# Mutations in a minibinder designed against kinesin light chain

The target was kinesin light chain from Crepidotus variabilis.

Target sequence, possibly a single domain of the protein: MNKDGEAERLLLQVIEGSKSALGDEDVDTLDAAEVLASFYISKERWDEAEPLLSQSIESRKKTNRQGPSHPATLRSMEILANLYMGMARWEEAATVLEEIVTKRDALTQLGPDHPHTFRSIDLLSQVYRKLERWGEMDGLRRRMLRARTRN

Starting binder sequence: MSDLRATVVPQPDGDLPVLYRPDDEDADPDDVVRVIAAAFPGFEVDFLALLGDTGYALLRLRRRR

Computed backbone of the complex, before any changes:
């Protein structure tokens, strides 16, 4: 068995063991599923990655400890956006990234200058360029410029 | 208390998979192997996959012998 096949097997074992010991919606179980999805993305196995991410995000949105705007939920959604970008599903990527930017803007401790917000804006700008949504891309550039000069 | 963010689940075949997220975002595979080997003496530690954008490392630990 090559290293990729062994990695997949062991990741599946980590997920199953975590489900058994901690439960399907435990943060460690969700993190492990997200890592397996990232592994599949790196191998361009898109169809295997998408349901893992969708299920993880849905679980994080429901949990009392996390929820729709929790940083871990938004990080999982960013991975889903990367999946859509890898598949050239630009409109679906834009929809997800727009939600991420909106929610990160609403968090009082992040704001437009926070590195996580800047990363989301950079990804969304790339997606807008692929969609030829130039006005929206320019809006993001002006927003980033204003954040730099405000300080 | 350690801030080691690792998922460790016993396996029937004696291999111990460890899913670890180092605090240092620039950590490379050799860095994570050293950290995990220090934390789990008596194990042979191999890096199998990931890091990069994910920030996670998957390691396989095998008890010596």
């Amino acid at each position: 068995m090559n290293k990729d096949g062994e990695a997949e097997r062991l990741l599946l074992q980590v997920i199953e063991g975590s489900k058994s010991a901690l439960g399907d919606e435990d943060v460690d179980t969700l993190d492990a599923a997200e890592v397996l999805a990232s592994f599949y993305i790196s191998k361009e196995r898109w169809d295997e990655a998408e349901p893992l991410l969708s299920q993880s995000i849905e679980s994080r949105k429901k949990t009392n400890r996390q929820g729709p705007s929790h940083p871990a939920t938004l990080r999982s959604m960013e991975i889903l956006a990367n999946l859509y970008m890898g598949m050239a599903r630009w409109e679906e990527a834009a929809t997800v990234l727009e939600e991420i930017v909106t929610k990160r803007d609403a968090l009082t401790q992040l704001g437009p200058d926070h590195p996580h917000t800047f990363r989301s804006i950079d990804l969304l700008s790339q997606v807008y360029r692929k969609l030829e949504r130039w006005g929206e891309m320019d809006g993001l550039r002006r927003r980033m410029l204003r954040a730099r000069t405000r300080n | 208390m350690s801030d080691l963010r690792a998922t460790v689940v016993p396996q029937p075949d004696g291999d111990l998979p460890v899913l670890y997220r180092p605090d240092d975002e620039d950590a490379d595979p050799d860095d994570v192997v050293r950290v995990i080997a220090a934390a789990f003496p008596g194990f042979e530690v191999d890096f199998l996959a990931l890091l990069g954008d994910t920030g996670y490392a998957l390691l396989r630990l095998r008890r010596r012998r």

All structures and effects described here were predicted by computation, and none was checked in the laboratory.

## Step 1: D13N

D13N removed the negative charge from a binder loop residue that had no steady contact with the target. The modelled interface deteriorated sharply, and the parent sequence was kept. The variant could not be placed reliably on the target. Since aspartate and asparagine are similar in size and D13 held no lasting contact, the interface offered no explanation for so large an effect.

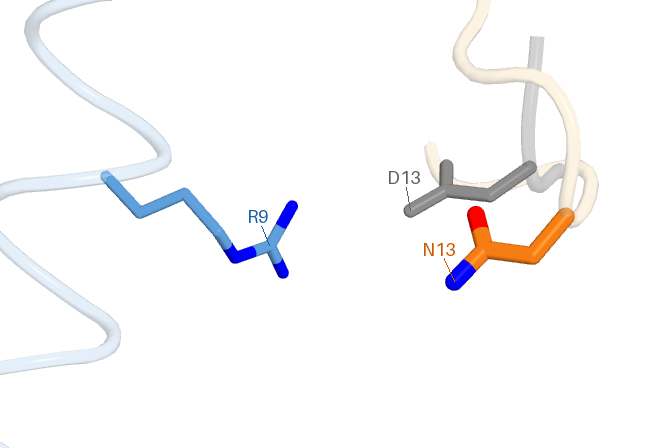
D13N near target R9, with the old side chain in gray, the new one in orange and target residues in blue. Only one of the repeated predictions is pictured each time, with dashes for its possible hydrogen bonds; the text goes by what most predictions agree on, which may be fewer bonds.

## Step 2: D53N

D53N made the same acid-to-amide exchange at another binder loop position without a persistent target contact. It was predicted to diminish binding and was dropped. N53 only grazed target S38, I41 and I79. Elsewhere, binder L51 took the place of L50 against target V35 and F39, and binder D15 formed a salt bridge with target R9. The mutation may have shifted the neighboring strand, but these exchanges did not clearly account for the loss.

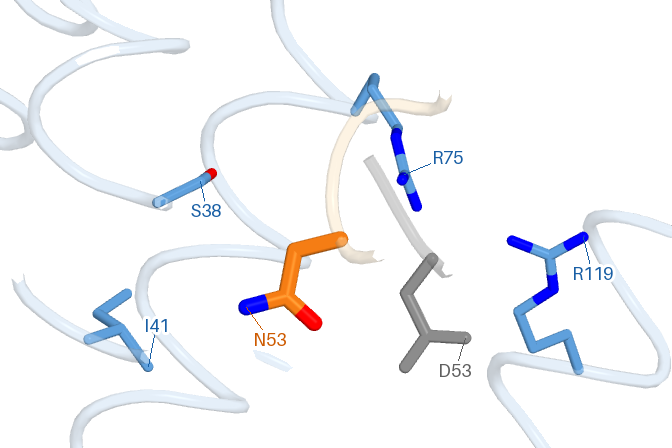
D53N with target S38, I41, R75 and R119.

## Step 3: L50Y+T54Y

Binder L50, on strand 3, lay against target V35 and F39, while T54, in the following loop, rested on target S38. Replacing both with tyrosine was strongly disfavored by the calculation, so the parent sequence stood. No dependable binding mode emerged. The larger rings may have crowded this stretch of target helix, although the effects of the two mutations could not be separated.

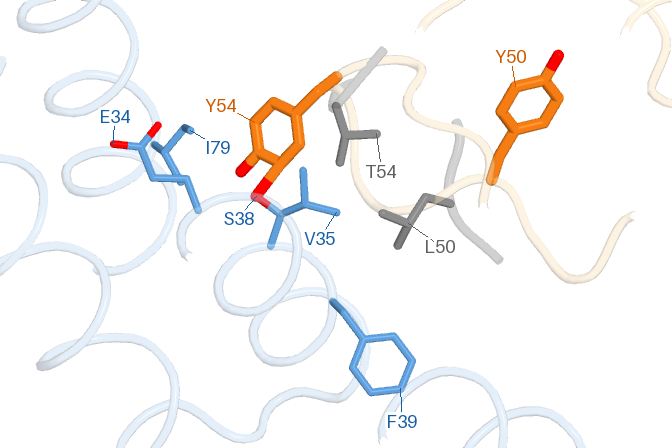
L50Y+T54Y with target E34, V35, S38, F39 and I79.

## Step 4: Y56H

Y56H put a smaller, more polar ring on binder strand 4, where the tyrosine had packed against target V35. The variant was expected to be a weaker binder and was not retained. H56 still touched V35, as binder T54 now did, and binder L51 reached target F39. Binder L50, however, left both V35 and F39. In this background, histidine and its neighbors may have covered the hydrophobic patch less well.

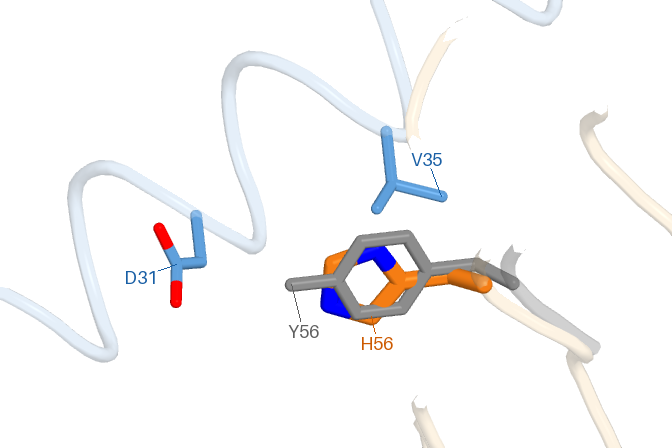
Y56H with target D31 and V35.

## Step 5: L51F+Y56H

Here Y56H, at the position facing target V35, was paired with L51F on binder strand 3, where the leucine had no steady target contact. The modelled interface improved, and the double mutant became the parent sequence.

F51 nestled against target L11, V35 and F39, and H56 touched target D31 as well as V35. Binder L19 gained target V14, D53 hydrogen-bonded to target S38, and D15 paired with target R9. In exchange, binder L50 left V35 and F39, and L48 left target A7. Because Y56H alone had been unfavorable, the gain probably came from F51, whose broad nonpolar ring suited this hydrophobic cluster. L51F was never tried alone, so a dependence on H56 remained possible.

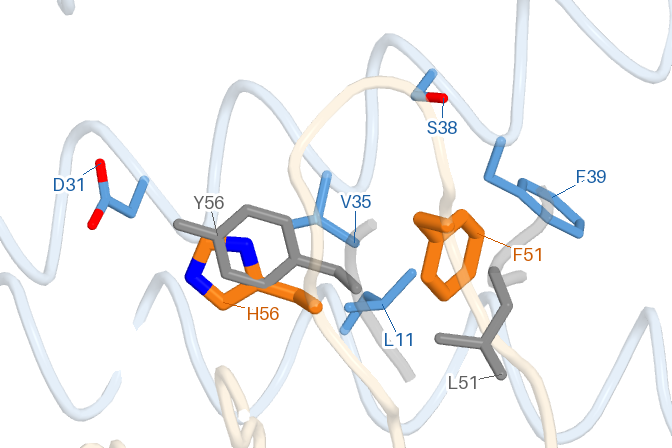
L51F+Y56H with target L11, D31, V35, S38 and F39.

## Step 6: P17A

P17A replaced a proline on binder strand 2 that leaned on target L10 and V14. The mutation was predicted to boost binding and was carried forward.

A17 kept only the L10 contact. Target K3 gained a salt bridge with binder D46 and a hydrogen bond with the backbone of binder F47. Binder D15 no longer sat near the like-charged target E6, but it lost its bridge to target R9, which now lay close to the positive binder R60. Proline restricts the backbone and lacks an amide hydrogen, so alanine may have let the strand settle more favorably.

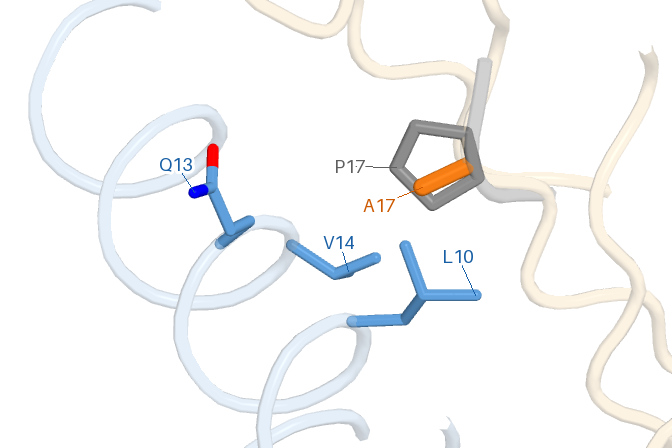
P17A with target L10, Q13 and V14.

## Step 7: L58Y

Binder L58, on strand 4, contacted target A7, L10 and L11. Its mutation to tyrosine was expected to hurt considerably and was rejected. The calculation found no convincing arrangement of the complex. The leucine already lay close against the target helix, and there was probably too little room for a rigid ring bearing a hydroxyl group.

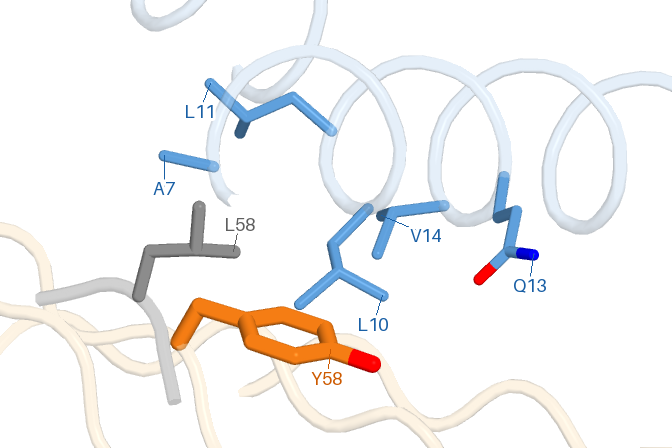
L58Y with target A7, L10, L11, Q13 and V14.

## Step 8: L19I+R62L

L19I altered the branching of a binder strand 2 side chain that touched target V14, A32 and V35. R62L, on strand 4, replaced an arginine that formed a salt bridge with target E6. The pair was predicted to diminish binding greatly, and the parent sequence was unchanged.

I19 retained V14 and A32 but traded V35 for target L11, while L62 made no lasting contact. Binder T7, V9 and L48 also came away from target V14, G17 and E6, respectively. Either the lost charge pair or the altered packing could have been responsible.

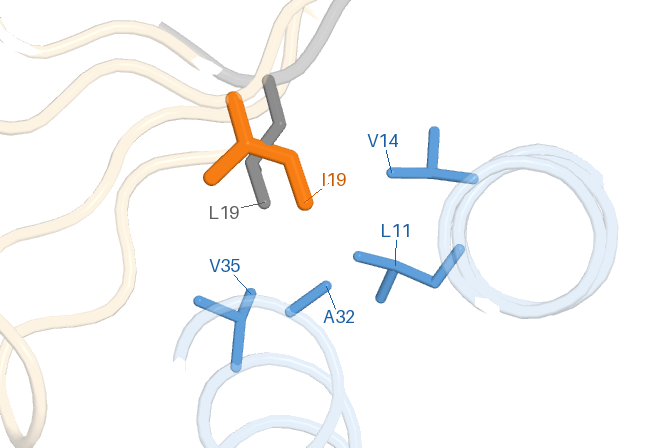
L19I with target L11, V14, A32 and V35.

## Step 9: L48E+L58R

This step put charges in place of two binder leucines: L48 on strand 3, which touched target E6 and L10, and L58, which touched target A7, L10 and L11. The modelled interface deteriorated severely, and both mutations were discarded. The binder's position on the target became uncertain. Plausibly, E48 was repelled by E6, or the long, charged R58 fitted poorly against a nonpolar surface; the step did not distinguish these possibilities.

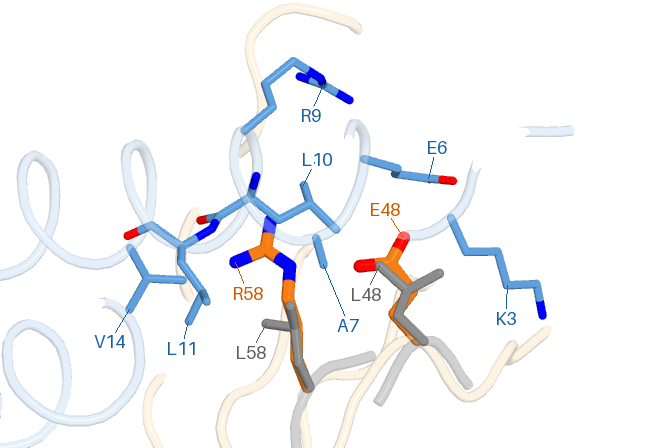
L48E+L58R laid onto the parent's pose, with target K3, E6, A7, R9, L10, L11 and V14.

## Step 10: L48A

L48A shortened the binder side chain lying against target E6 and L10. Predicted binding was essentially unchanged, and the parent sequence was retained. A48 had no steady contact, but the adjacent F47 now packed against target K3, E6 and A7. The salt bridge and backbone hydrogen bond to K3 disappeared, as did the contact between binder A17 and L10. The new F47 packing may have offset these losses.

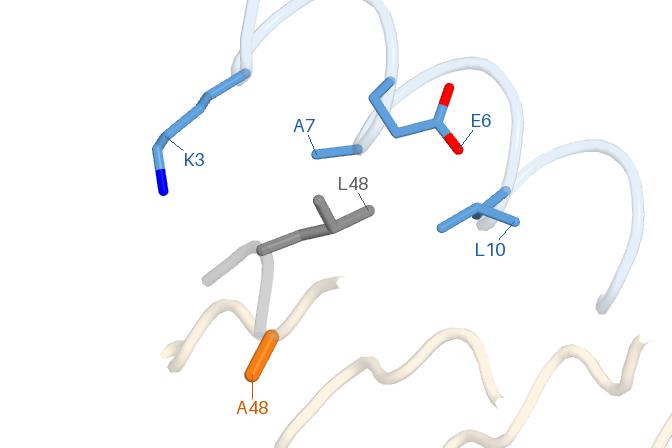
L48A with target K3, E6, A7 and L10.

## Step 11: L58A

L58A trimmed the binder leucine facing target A7, L10 and L11 to a methyl side chain. The calculation favored this variant, which became the new parent sequence.

A58 touched only L10, while binder F47 settled against target K3, E6 and A7. As in step 10, the polar links to K3 and the contact of binder A17 with L10 were lost. That similar rearrangement had brought no gain, so F47 packing alone was unlikely to be the reason. A small residue at 58 may have let the sheet sit more comfortably on the helix, consistent with the result for tyrosine.

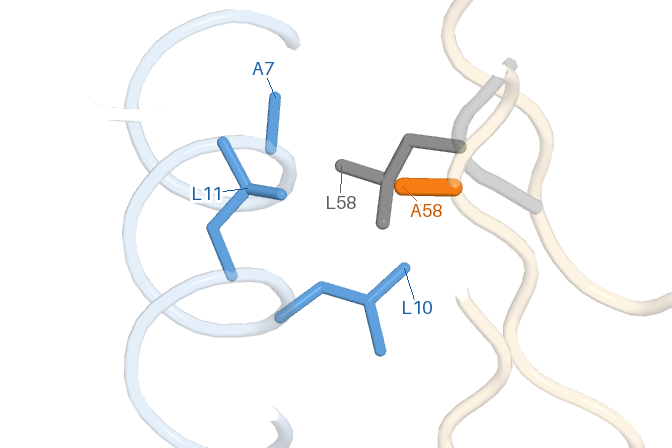
L58A with target A7, L10 and L11.

## Step 12: L48V

In the new parent sequence, binder L48 no longer had a steady target contact. L48V was neutral in the calculation and was not adopted. V48 also stayed clear of the target, and the hydrogen bond between binder Q11 and target Q13 was lost without evident cost. Position 48 appeared to tolerate smaller nonpolar residues.

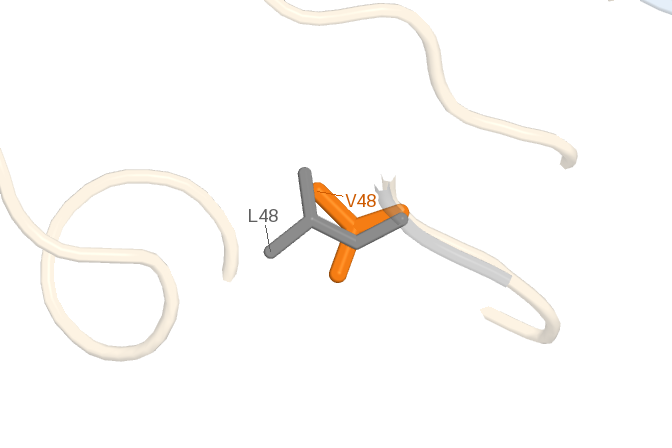
L48V, with no target residue close enough to be drawn.

## Step 13: L59E

L59E introduced an acid on binder strand 4, where the leucine only brushed target L10. A weaker binder was expected from this change, so the leucine stayed. E59 remained just as marginal to the interface. Binder A49 gained a contact with target A7, and binder L19 lost target V35. These small shifts explained little, although the charge might have unsettled the binder's own packing.

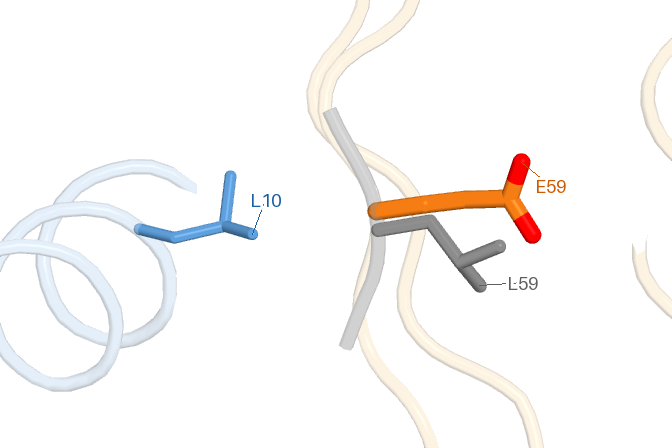
L59E with target L10.

## Step 14: F47Y+A58F

F47Y added a hydroxyl to the binder strand 3 ring that covered target K3, E6, A7 and L10, and A58F enlarged the residue beside target L10. Together they were strongly disfavored, and neither was kept.

The binder shifted on the target. F58 reached A7, L10 and L11, but Y47 held only K3 and A7. Binder V9, Q11 and F51 lost target G17, Q13 and A7, respectively. F58 may have acted as a wedge, in keeping with the other large residues tried there, though a contribution from Y47 could not be excluded.

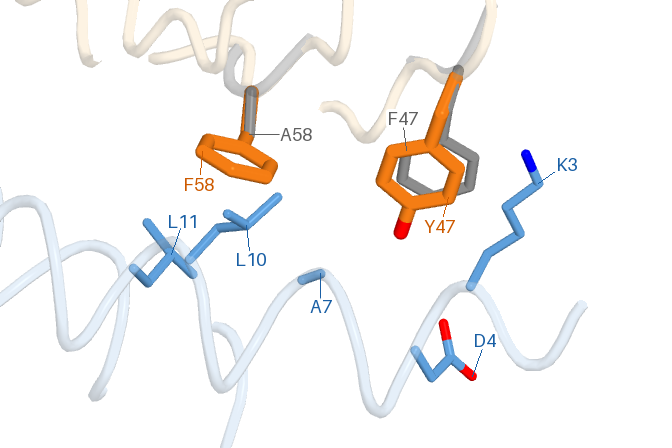
F47Y+A58F with target K3, D4, A7, L10 and L11, the old binder laid onto the new pose.

## Step 15: V9F+L19G

V9F enlarged a binder strand 1 residue resting on target V14 and G17, while L19G removed the side chain that met target V14, A32 and V35. The modelled interface was about as good as before, and the parent sequence remained in place.

The binding position moved. F9 spread over target Q13, V14 and G17, whereas G19 only skimmed the surface. Binder T7 now packed on target D28 and A32 and hydrogen-bonded to the D28 backbone, but binder Q11, F51 and T54 each gave up some packing. The gains along strand 1 may have compensated for the missing leucine.

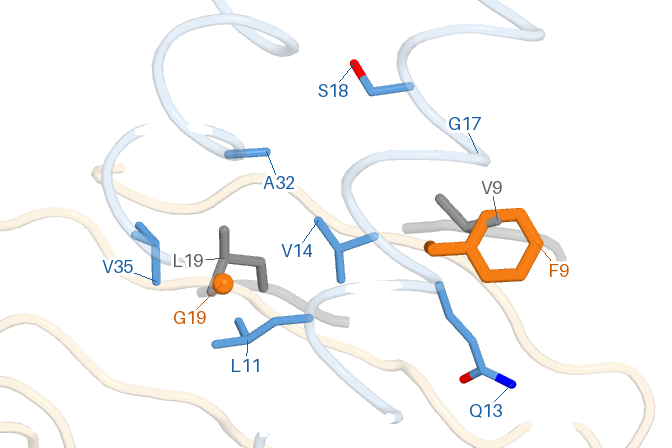
V9F+L19G with target L11, Q13, V14, G17, S18, A32 and V35.

## Step 16: F51H+L59Y

F51H made a more polar ring of the binder residue seated against target A7, L11, V35 and F39. L59Y enlarged the binder leucine that lightly touched target L10. The combination was expected to hurt substantially and was set aside. No well-defined complex was obtained. Histidine was probably a poor match for the hydrophobic cluster, but Y59 was not tested separately and may also have contributed.

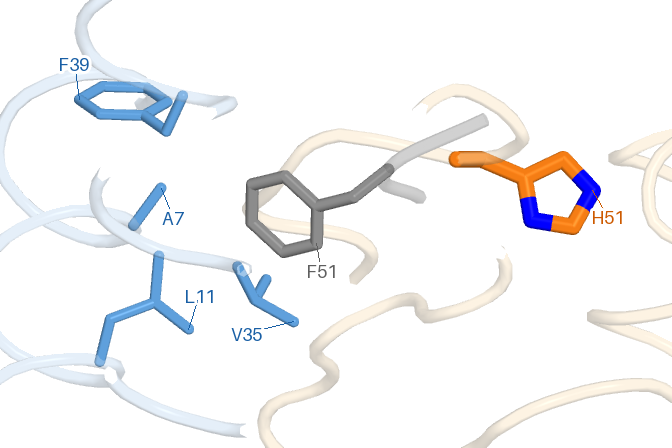
F51H with target A7, L11, V35 and F39.

## Final design

The best design was the parent sequence established in step 11, carrying P17A+L51F+Y56H+L58A. It had a confidently modelled interface and was expected to be a much stronger binder than the starting design.

Final binder sequence: MSDLRATVVPQPDGDLAVLYRPDDEDADPDDVVRVIAAAFPGFEVDFLALFGDTGHAALRLRRRR

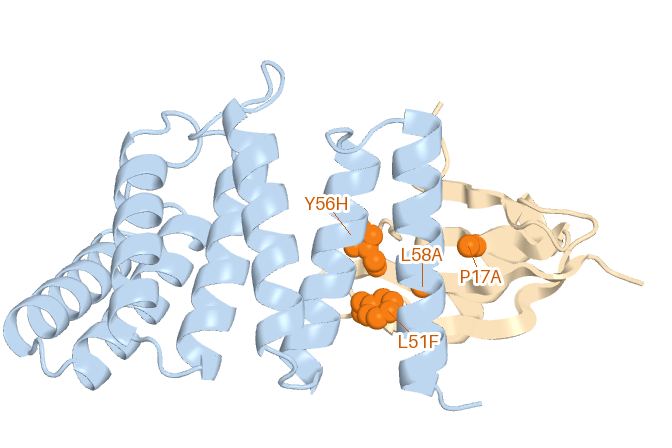
The final complex, with the target in pale blue, the binder in pale orange and side chains that differ from the start as orange spheres.

## What the predictions favored against this target

The predictions favored a sheet that laid nonpolar side chains across the target's helices. Phenylalanine at binder position 51 covered target A7, L11, V35 and F39, and binder F47 covered target K3, E6, A7 and L10. Between these rings, position 58 did best with a small residue, and alanine was also preferred to proline at 17.

Binder T7, V9 and L19 gathered around target V14, although L19 could be spared when position 9 was phenylalanine. Binder T54 and H56 bordered target V35, with histidine favored only in the company of F51. At the polar margin, binder R60 formed a salt bridge with target E6, and binder Q11 hydrogen-bonded to target Q13. Position 48 accepted smaller nonpolar residues.

The calculations argued against large side chains at 58, glutamate at 59, and asparagine in place of the loop aspartates at 13 and 53. Tyrosine at 47, 50, 54 or 59, histidine at 51, glutamate at 48, isoleucine at 19 and leucine at 62 appeared only in disfavored pairs, so each called for caution without being individually ruled out.